Shaping a minibinder against a PDGF family domain protein

A tryptophan in a surface loop is the most distinctive residue of the binding site on this target, a platelet-derived growth factor (PDGF) family profile domain-containing protein from Spirochaetota. Its partner here is a helical minibinder of 79 residues.

Target sequence: MDTETLSKPRCFECIRCNGCCSGQPGYVWLSKKDLDTLSDFLHVSKRKFALDYCKPVDIGLSYTLSLKEKQNHDCIFLENSGCIVYNARPAQCRTYPFWGAILEEEESWIGEGKACPGIGRGPAIPSEIIVNAILERRQNPPLSIEKVAELKGLEAEWGT

Starting binder sequence: SRELIRRMQAEFKALKRELRPYLNAHEKNFLYEEFEEFVDDGKTPREIALILTAAAEKLFSRKVQEDVKRFGEKIVALV

The predicted pose of the binder on its target:
């Protein structure tokens, strides 16, 4: 991501419309730090969190950890009042819409604004916040199941 | 090498542009983050091509699968 792209003013304010948590099959990929944060927030062990709220997703040559979905494809943490773990959201959710895939092209940012009413709202977000969001994602990649194997017993429970 | 990484990143940028009308932001974000992780981990072009092609077969439409396979062939050819 070049300096010119990162220096462009980006207005964003989450209005908690729940659009990113609902409707479409979309995986919420979890890092180790996300497991730590969410399990701590809910006062459960990482193992219990993984068993109750996560699923292994087959990505061909391995499995990667995602949050569970409800039958209607809403995120498991979406309730009538909104996301019940909003203040502990996984990095993917917390850094949205400041993803490289959205920021890299002006057309992508404009197009994402059609899906997210918070884009274009509020004051311009400081470039430092955007840079830190990108760095956090790169420093905390999604867990493969091989890396989750350190959480003893999960392979047996998932059959992977 | 640094030059190989730059060339792979250029090919990946082209792939993302081609796939933009066929993927939502979450799907594009998966491919972007996985590619960056594999580069940071020092995976070879062949390893990256195999993993992304297999993931596309599980996660995406036939059009996306074809484009990811072609991308894999392009980065393997850089070696």

All structures and outcomes here are inferred from computer predictions, and none is measured. Each round makes one or more substitutions in the template, meaning the best design so far, and only a variant that improves on the template replaces it.

Round 1 makes Y32K in helix 2 and I51D in helix 3. According to the prediction, this variant binds the target far worse than the template. Binder Y32 originally rests against target G100, and I51 grazes target I59 and L61, but the variant cannot be placed reliably. Putting charges beside these uncharged residues may be costly, though the two effects cannot be separated.

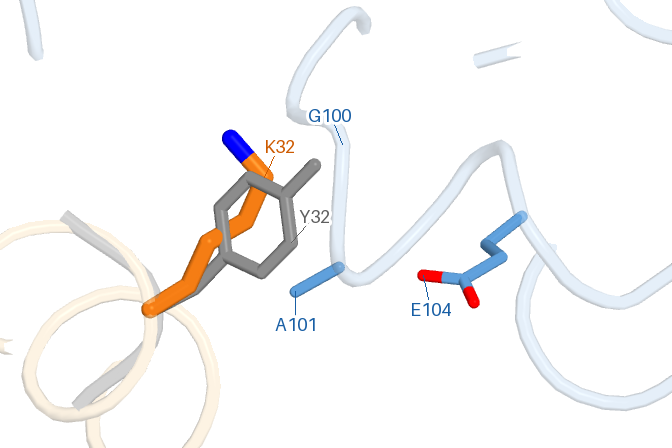
Y32K overlaid on the template's pose near target G100, A101 and E104, with the old side chain gray, the new one orange and target residues blue. Throughout, dashed lines are the polar contacts of just the one model drawn; the text goes by what most predictions agree on, which may be fewer bonds.

Round 2 pairs E33Y in helix 2 with A54L in helix 3. In this binder, the pair does not appreciably alter predicted binding. E33 lies against target R137, which the tyrosine only brushes. Leucine keeps the alanine's contact with target L61 but not G60. Elsewhere, binder N24 gains a hydrogen bond to the backbone of target P25 while A55 loses its packing against target I59, so gains and losses may cancel.

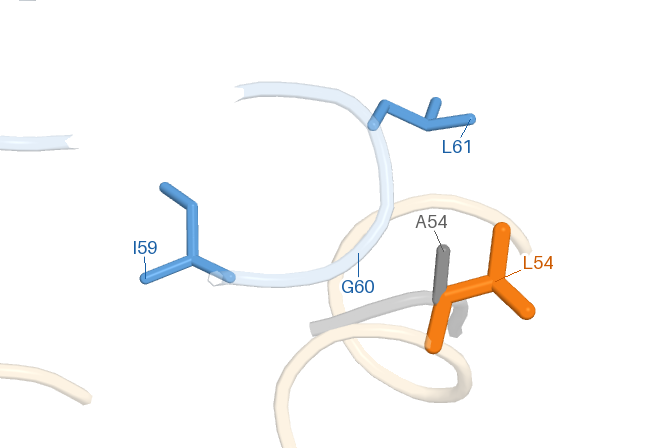
A54L beside target I59, G60 and L61.

Round 3 makes K28R in helix 2, which leaves the binder's modelled hold on the target far tighter. The lysine hardly reaches target A101 and S108, whereas arginine forms a hydrogen bond to the backbone of A101. Its longer side chain and broad guanidinium group plausibly suit a backbone that lysine engages poorly. K28R is carried forward.

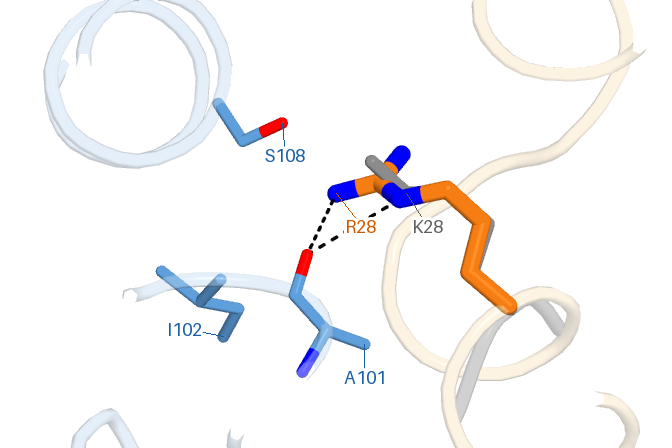
K28R with target A101, I102 and S108.

Round 4 combines A25S in helix 2 with I51V and K58Q in helix 3. The variant's predicted affinity decreases sharply. In the template, A25 sits against target I102, I51 skims target L61, and K58 lies along target D58, I59 and G60, forming a salt bridge with D58. No dependable arrangement emerges for the variant. A hydroxyl beside the nonpolar I102 could contribute, as could the lost charge pair, but neither is tested alone.

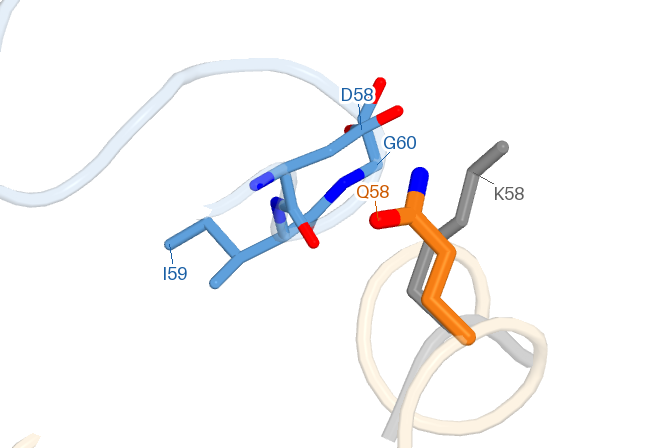
K58Q overlaid on the template's pose, with target D58, I59 and G60.

Round 5 introduces A55P in helix 3, and the prediction classes it as strongly affinity-reducing. The alanine nestles against target I59, while the proline variant has no trustworthy placement. Proline lacks the backbone amide hydrogen that a helix uses for its internal bonds, so it probably distorts the stretch facing this target residue.

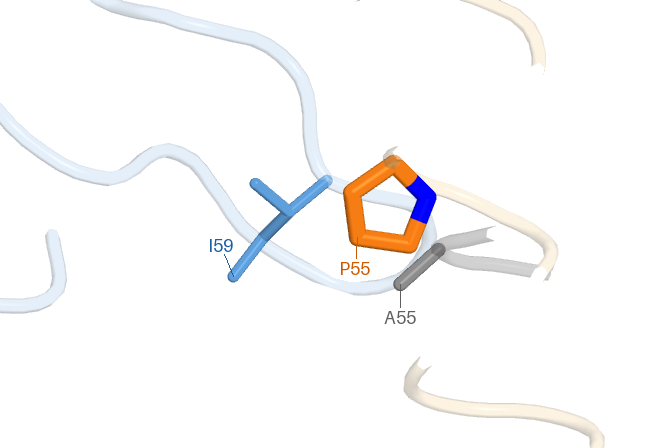
A55P next to target I59.

Round 6 brings R20K in helix 1 together with E33M and I51L. Modelling suggests that the binder retains about the same affinity. K20 keeps the arginine's salt bridge to target E105, adds one to E104 and hydrogen-bonds to S108. M33 trades a faint contact with target R138 for packing against R137 and P142, and L51 settles against target L61. Binder K16, however, loses its salt bridge to target E104. Added contacts need not mean a better design, and the template stays.

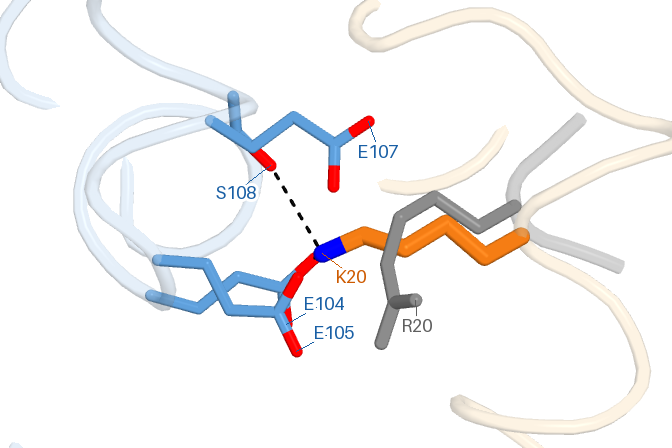
R20K among target E104, E105, E107 and S108.

Round 7 makes R28M and K58S. By the prediction, the variant binds much as the template does. Methionine lies against target A101 in place of the arginine's hydrogen bond, and binder N29 picks up a bond to that backbone. Serine gives up the salt bridge to target D58 but bonds to its backbone and still touches I59. Binder K13 and R17 also engage target E105. These replacements may compensate, so neither original interaction looks indispensable.

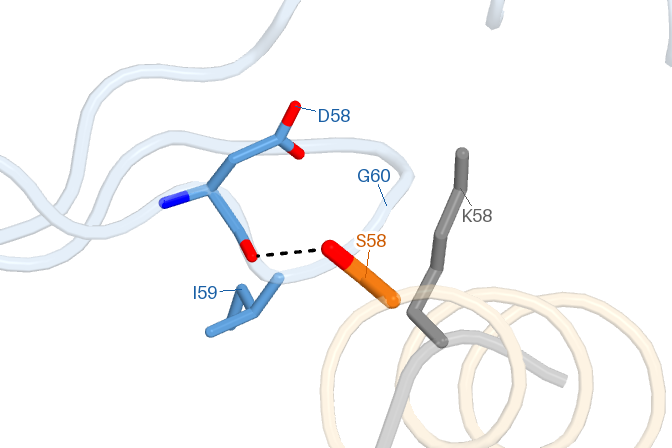
K58S beside target D58, I59 and G60.

Round 8 tries F30L in helix 2 with L59Y in helix 3. Together they greatly reduce predicted binding. The template's F30 presses against target W29 and I59, and binder L59 meets that same isoleucine. The variant's position on the target is uncertain. Shrinking one member of this hydrophobic cluster while enlarging another may spoil the fit.

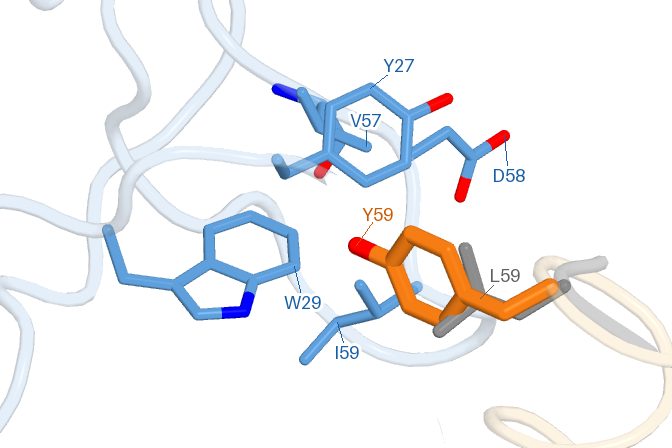
L59Y overlaid on the template's pose, with target Y27, W29, V57, D58 and I59.

Round 9 makes Y32F and K58H, leaving the computed hold far looser. In the template, Y32 rests on target A101 and K58 pairs with target D58, but no reliable contacts can be read for the variant. Phenylalanine removes a hydroxyl, and histidine is bulky and mostly uncharged. Since round 7 tolerates losing the lysine's charge, the missing hydroxyl or the histidine's shape may matter more.

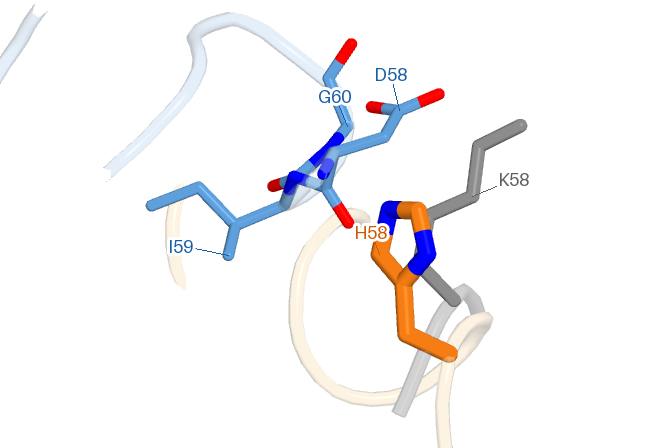
K58H overlaid on the template's pose near target D58, I59 and G60.

Round 10 combines A25G, F30Y and L59R. Expected affinity falls steeply. All three original side chains meet nonpolar target residues: A25 touches I102, F30 touches W29 and I59, and L59 touches I59. The variant yields no convincing complex. Removing a methyl group and bringing a hydroxyl and a charge into the hydrophobic cluster could each do harm.

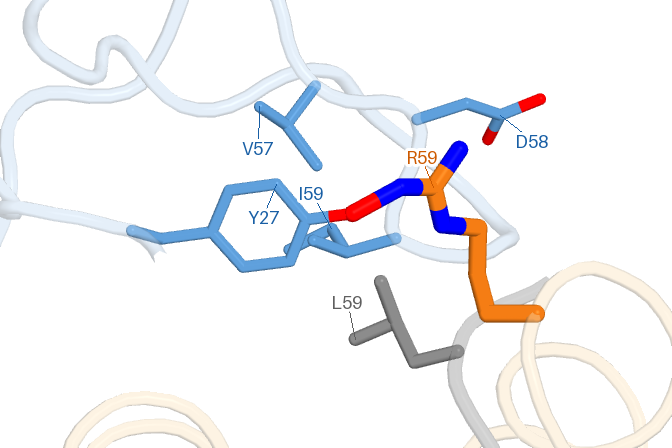
L59R with target Y27, V57, D58 and I59.

Round 11 tests A54G alone, and its computed classification is affinity-reducing. Alanine fits against target G60 and L61, whereas glycine only grazes target I59 and G60. A new hydrogen bond from binder R20 to target S108 does not make up the difference. The methyl group probably supplies useful packing, and glycine may also make helix 3 less stable.

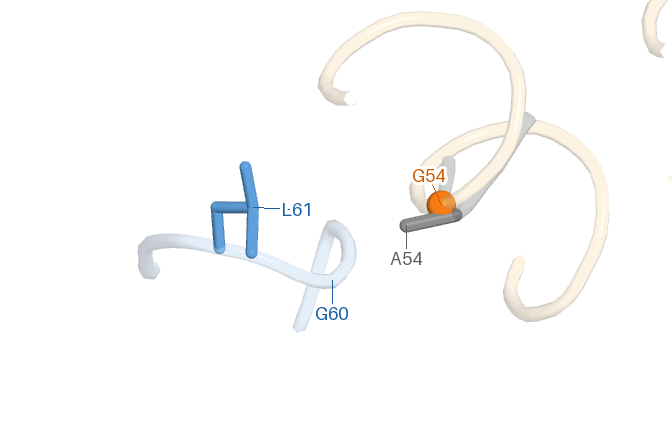
A54G beside target G60 and L61.

Round 12 makes L59V, and modelling suggests that the binder loses much of its affinity. Leucine reaches target I59, but with valine the binder cannot be positioned with confidence. Valine is also hydrophobic, yet it is shorter, branches close to the backbone and is less comfortable in a helix. Nonpolar character alone appears insufficient here.

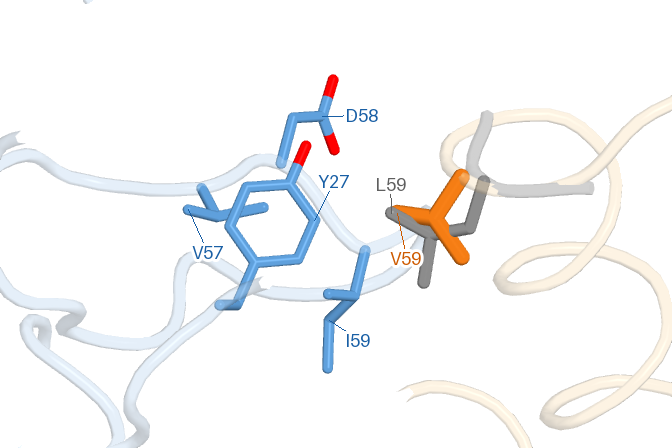
L59V near target Y27, V57, D58 and I59.

Round 13 introduces K16S in helix 1, N24Y in the following loop and L50K in helix 3. The variant is predicted to bind about as well as the template. S16 replaces a salt bridge to target E104 with a hydrogen bond. Y24 leans on target Q24 instead of bonding to the P25 backbone, and K50 loses the leucine's marginal contact with target L61. New contacts from binder K13 and R17 to target E105 may offset the losses, which include the hydrogen bond from R28 to target A101.

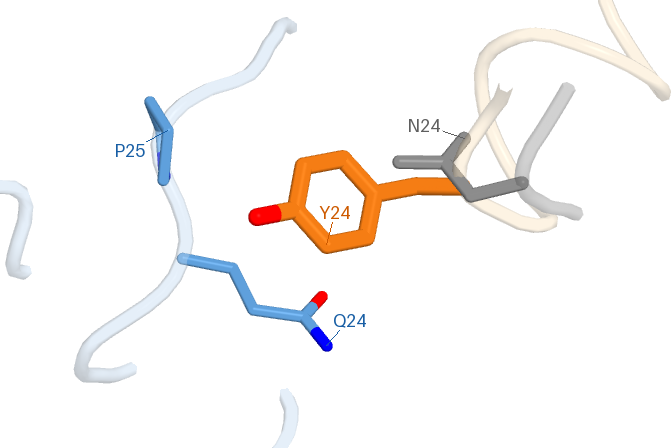
N24Y beside target Q24 and P25.

Round 14 makes R28Y, which does not noticeably alter modelled binding. Tyrosine lies against target A101 without the arginine's hydrogen bond, while binder N29, Y32 and L59 gain packing against target A101, G100 and Y27, respectively. Taken with the methionine in round 7, this suggests that reaching A101 can be done usefully by more than one kind of side chain. The template keeps arginine.

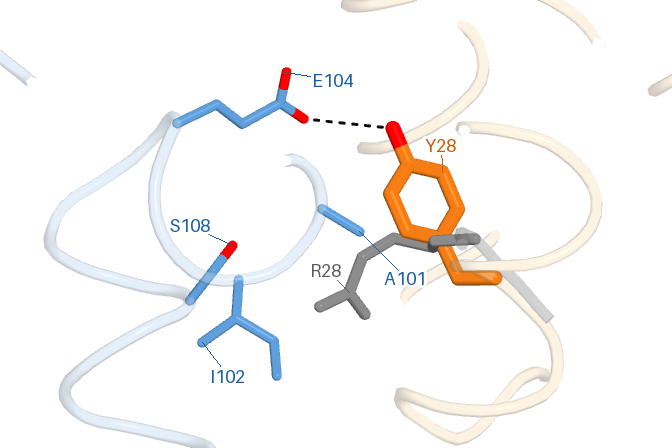
R28Y with target A101, I102, E104 and S108.

Round 15 combines F30R, Y32H and A54V, leaving the predicted hold much looser. The template sets F30 against target W29 and I59, Y32 against target A101, and A54 against target G60 and L61. The variant has no credible bound arrangement. A charge in the hydrophobic cluster is a reasonable suspect, although the smaller ring at 32 and the branched valine may contribute.

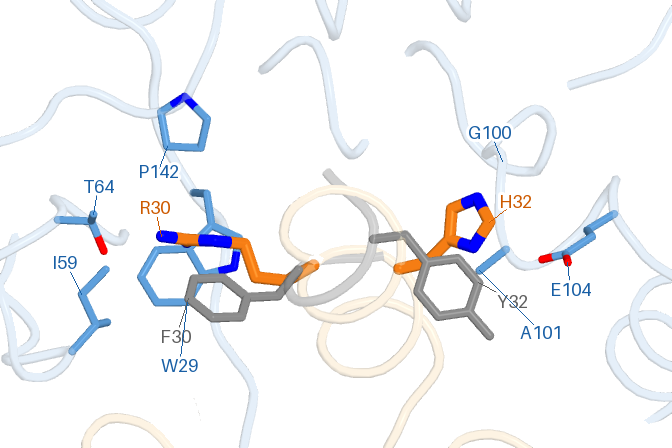
F30R and Y32H with target W29, I59, G100, A101 and E104.

Round 16 pairs K16Q with H26K in helix 2. The variant's computed affinity increases. Q16 gives up the salt bridge to target E104 and only skims A101. K26 keeps the histidine's contacts with target G26 and with W99, the loop tryptophan, but not with P25. Binder K13 and R17 gain salt bridges to target E105, while R28 loses its bond to target A101. Better charge pairing along helix 1 may explain the gain, but neither substitution can claim it alone. Both are carried forward.

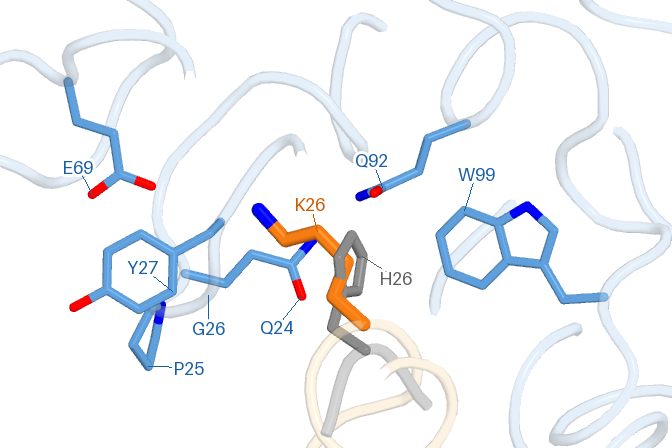
H26K among target Q24, P25, G26, Y27 and W99.

Round 17 makes F30W, E33Y and L59S, a set classed by the prediction as strongly affinity-reducing. In the template, F30 and L59 both meet target I59, and E33 forms a salt bridge with target R138. The variant's contacts cannot be assigned reliably. E33Y is tolerated in round 2, albeit in another background, so suspicion falls more on the larger ring at 30 and the small polar residue at 59.

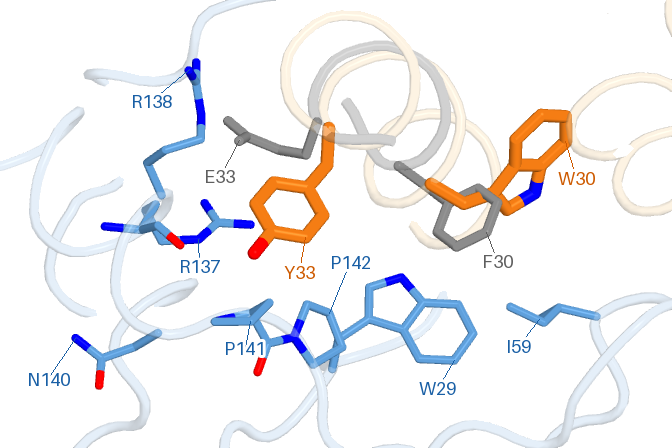
E33Y and F30W overlaid on the template's pose, with target W29, I59, R137, R138 and P142.

Round 18 tries K26G and E33H. Modelling indicates a large loss of affinity. The lysine lies against target G26 and W99, while glycine scarcely reaches the tryptophan. H33 exchanges the salt bridge to target R138 for a backbone hydrogen bond to R137 and packing against R137, P141 and P142. Binder N24 also loses its bond to target P25, and E36 its packing against target R138. Uncovering W99, loosening helix 2 or losing the charge pair may outweigh the new contacts.

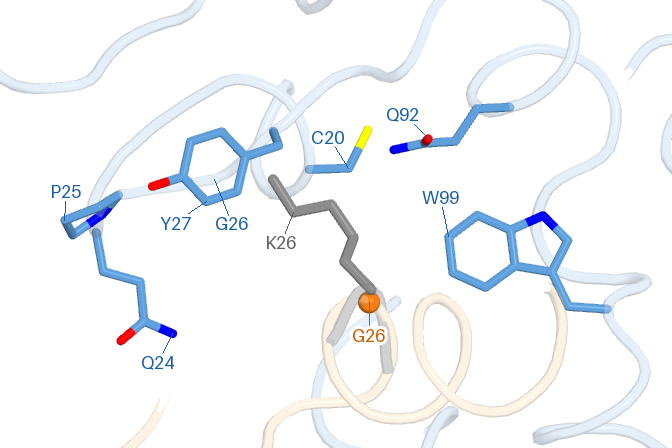
K26G near target Q24, P25, G26, Y27 and W99.

Round 19 introduces N29E, E37R and F38A, all in helix 2. According to the prediction, the variant binds better than the template. E29 preserves the asparagine's contact with target W99 and its hydrogen bonds to the G100 and A101 backbone, and adds a salt bridge to target R137. R37 rests on target P141, which the glutamate only brushed, and position 38 has no steady target contact either way. Binder R20 gains a salt bridge to target E107, while I51 and L59 lose their packing against target L61 and I59. The new charge pairs plausibly help, though no substitution is isolated. All three are kept.

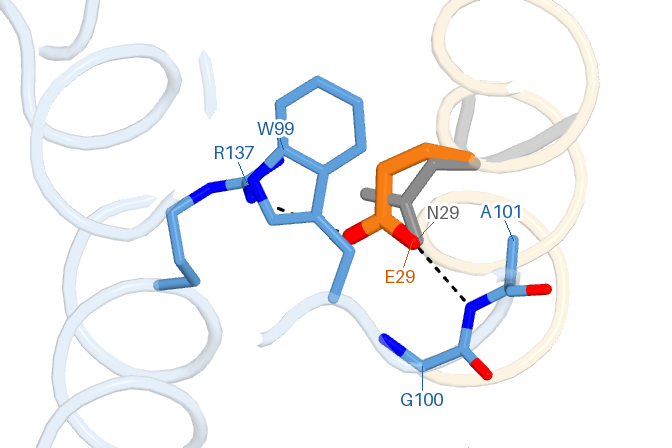
N29E with target W99, G100, A101 and R137.

The best design overall is the round 19 variant, carrying K16Q, H26K, K28R, N29E, E37R and F38A. It is predicted to bind far better than the start, and its interface is modelled with confidence.

Final binder sequence: SRELIRRMQAEFKALQRELRPYLNAKEREFLYEEFERAVDDGKTPREIALILTAAAEKLFSRKVQEDVKRFGEKIVALV

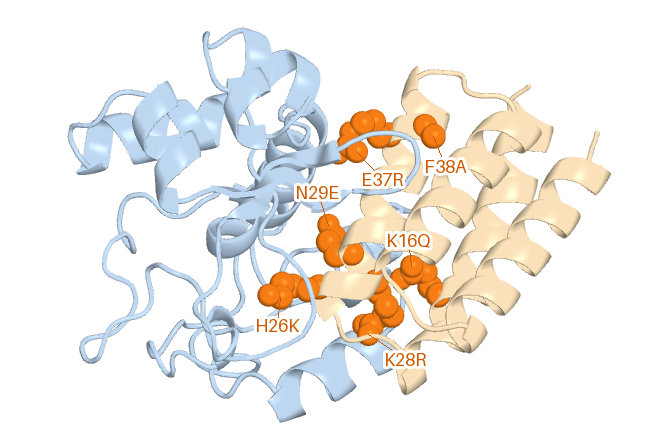
The whole final complex, with the target pale blue, the binder pale orange and the side chains that differ from the start as orange spheres.

Against this target, the predictions favor a binder whose helix 2 covers target W99 and the backbone beside it. That means a small alanine at 25, a substantial side chain such as lysine at 26, and a hydrogen-bond acceptor at 29, where glutamate also reaches target R137. At 28, arginine does far better than lysine, but tyrosine serves about equally, and the arginine's hydrogen bond does not persist, so contacts only partly explain that preference. Y32 is worth keeping, although it is only ever changed alongside other residues.

Around target W29, I59 and L61, the predictions favor closely fitting nonpolar residues: phenylalanine at binder 30, alanine at 54 and 55, and leucine at 59. Every variant that changes 30 or 59 fares far worse, but only L59V isolates the effect, and that leucine no longer sits against target I59 in the final design, so it may partly support the binder's own fold. At the edges, complementary charges are favored, with binder K13, R17 and R20 facing target E105 and E107, binder E33, E36 and D40 facing target R138, and binder K58 facing target D58. Positions 20, 33 and 58 accept some alternatives. The predictions argue most directly against proline at 55, valine at 59 and glycine at 54, and more tentatively against glycine beside target W99 or new charges in the hydrophobic cluster.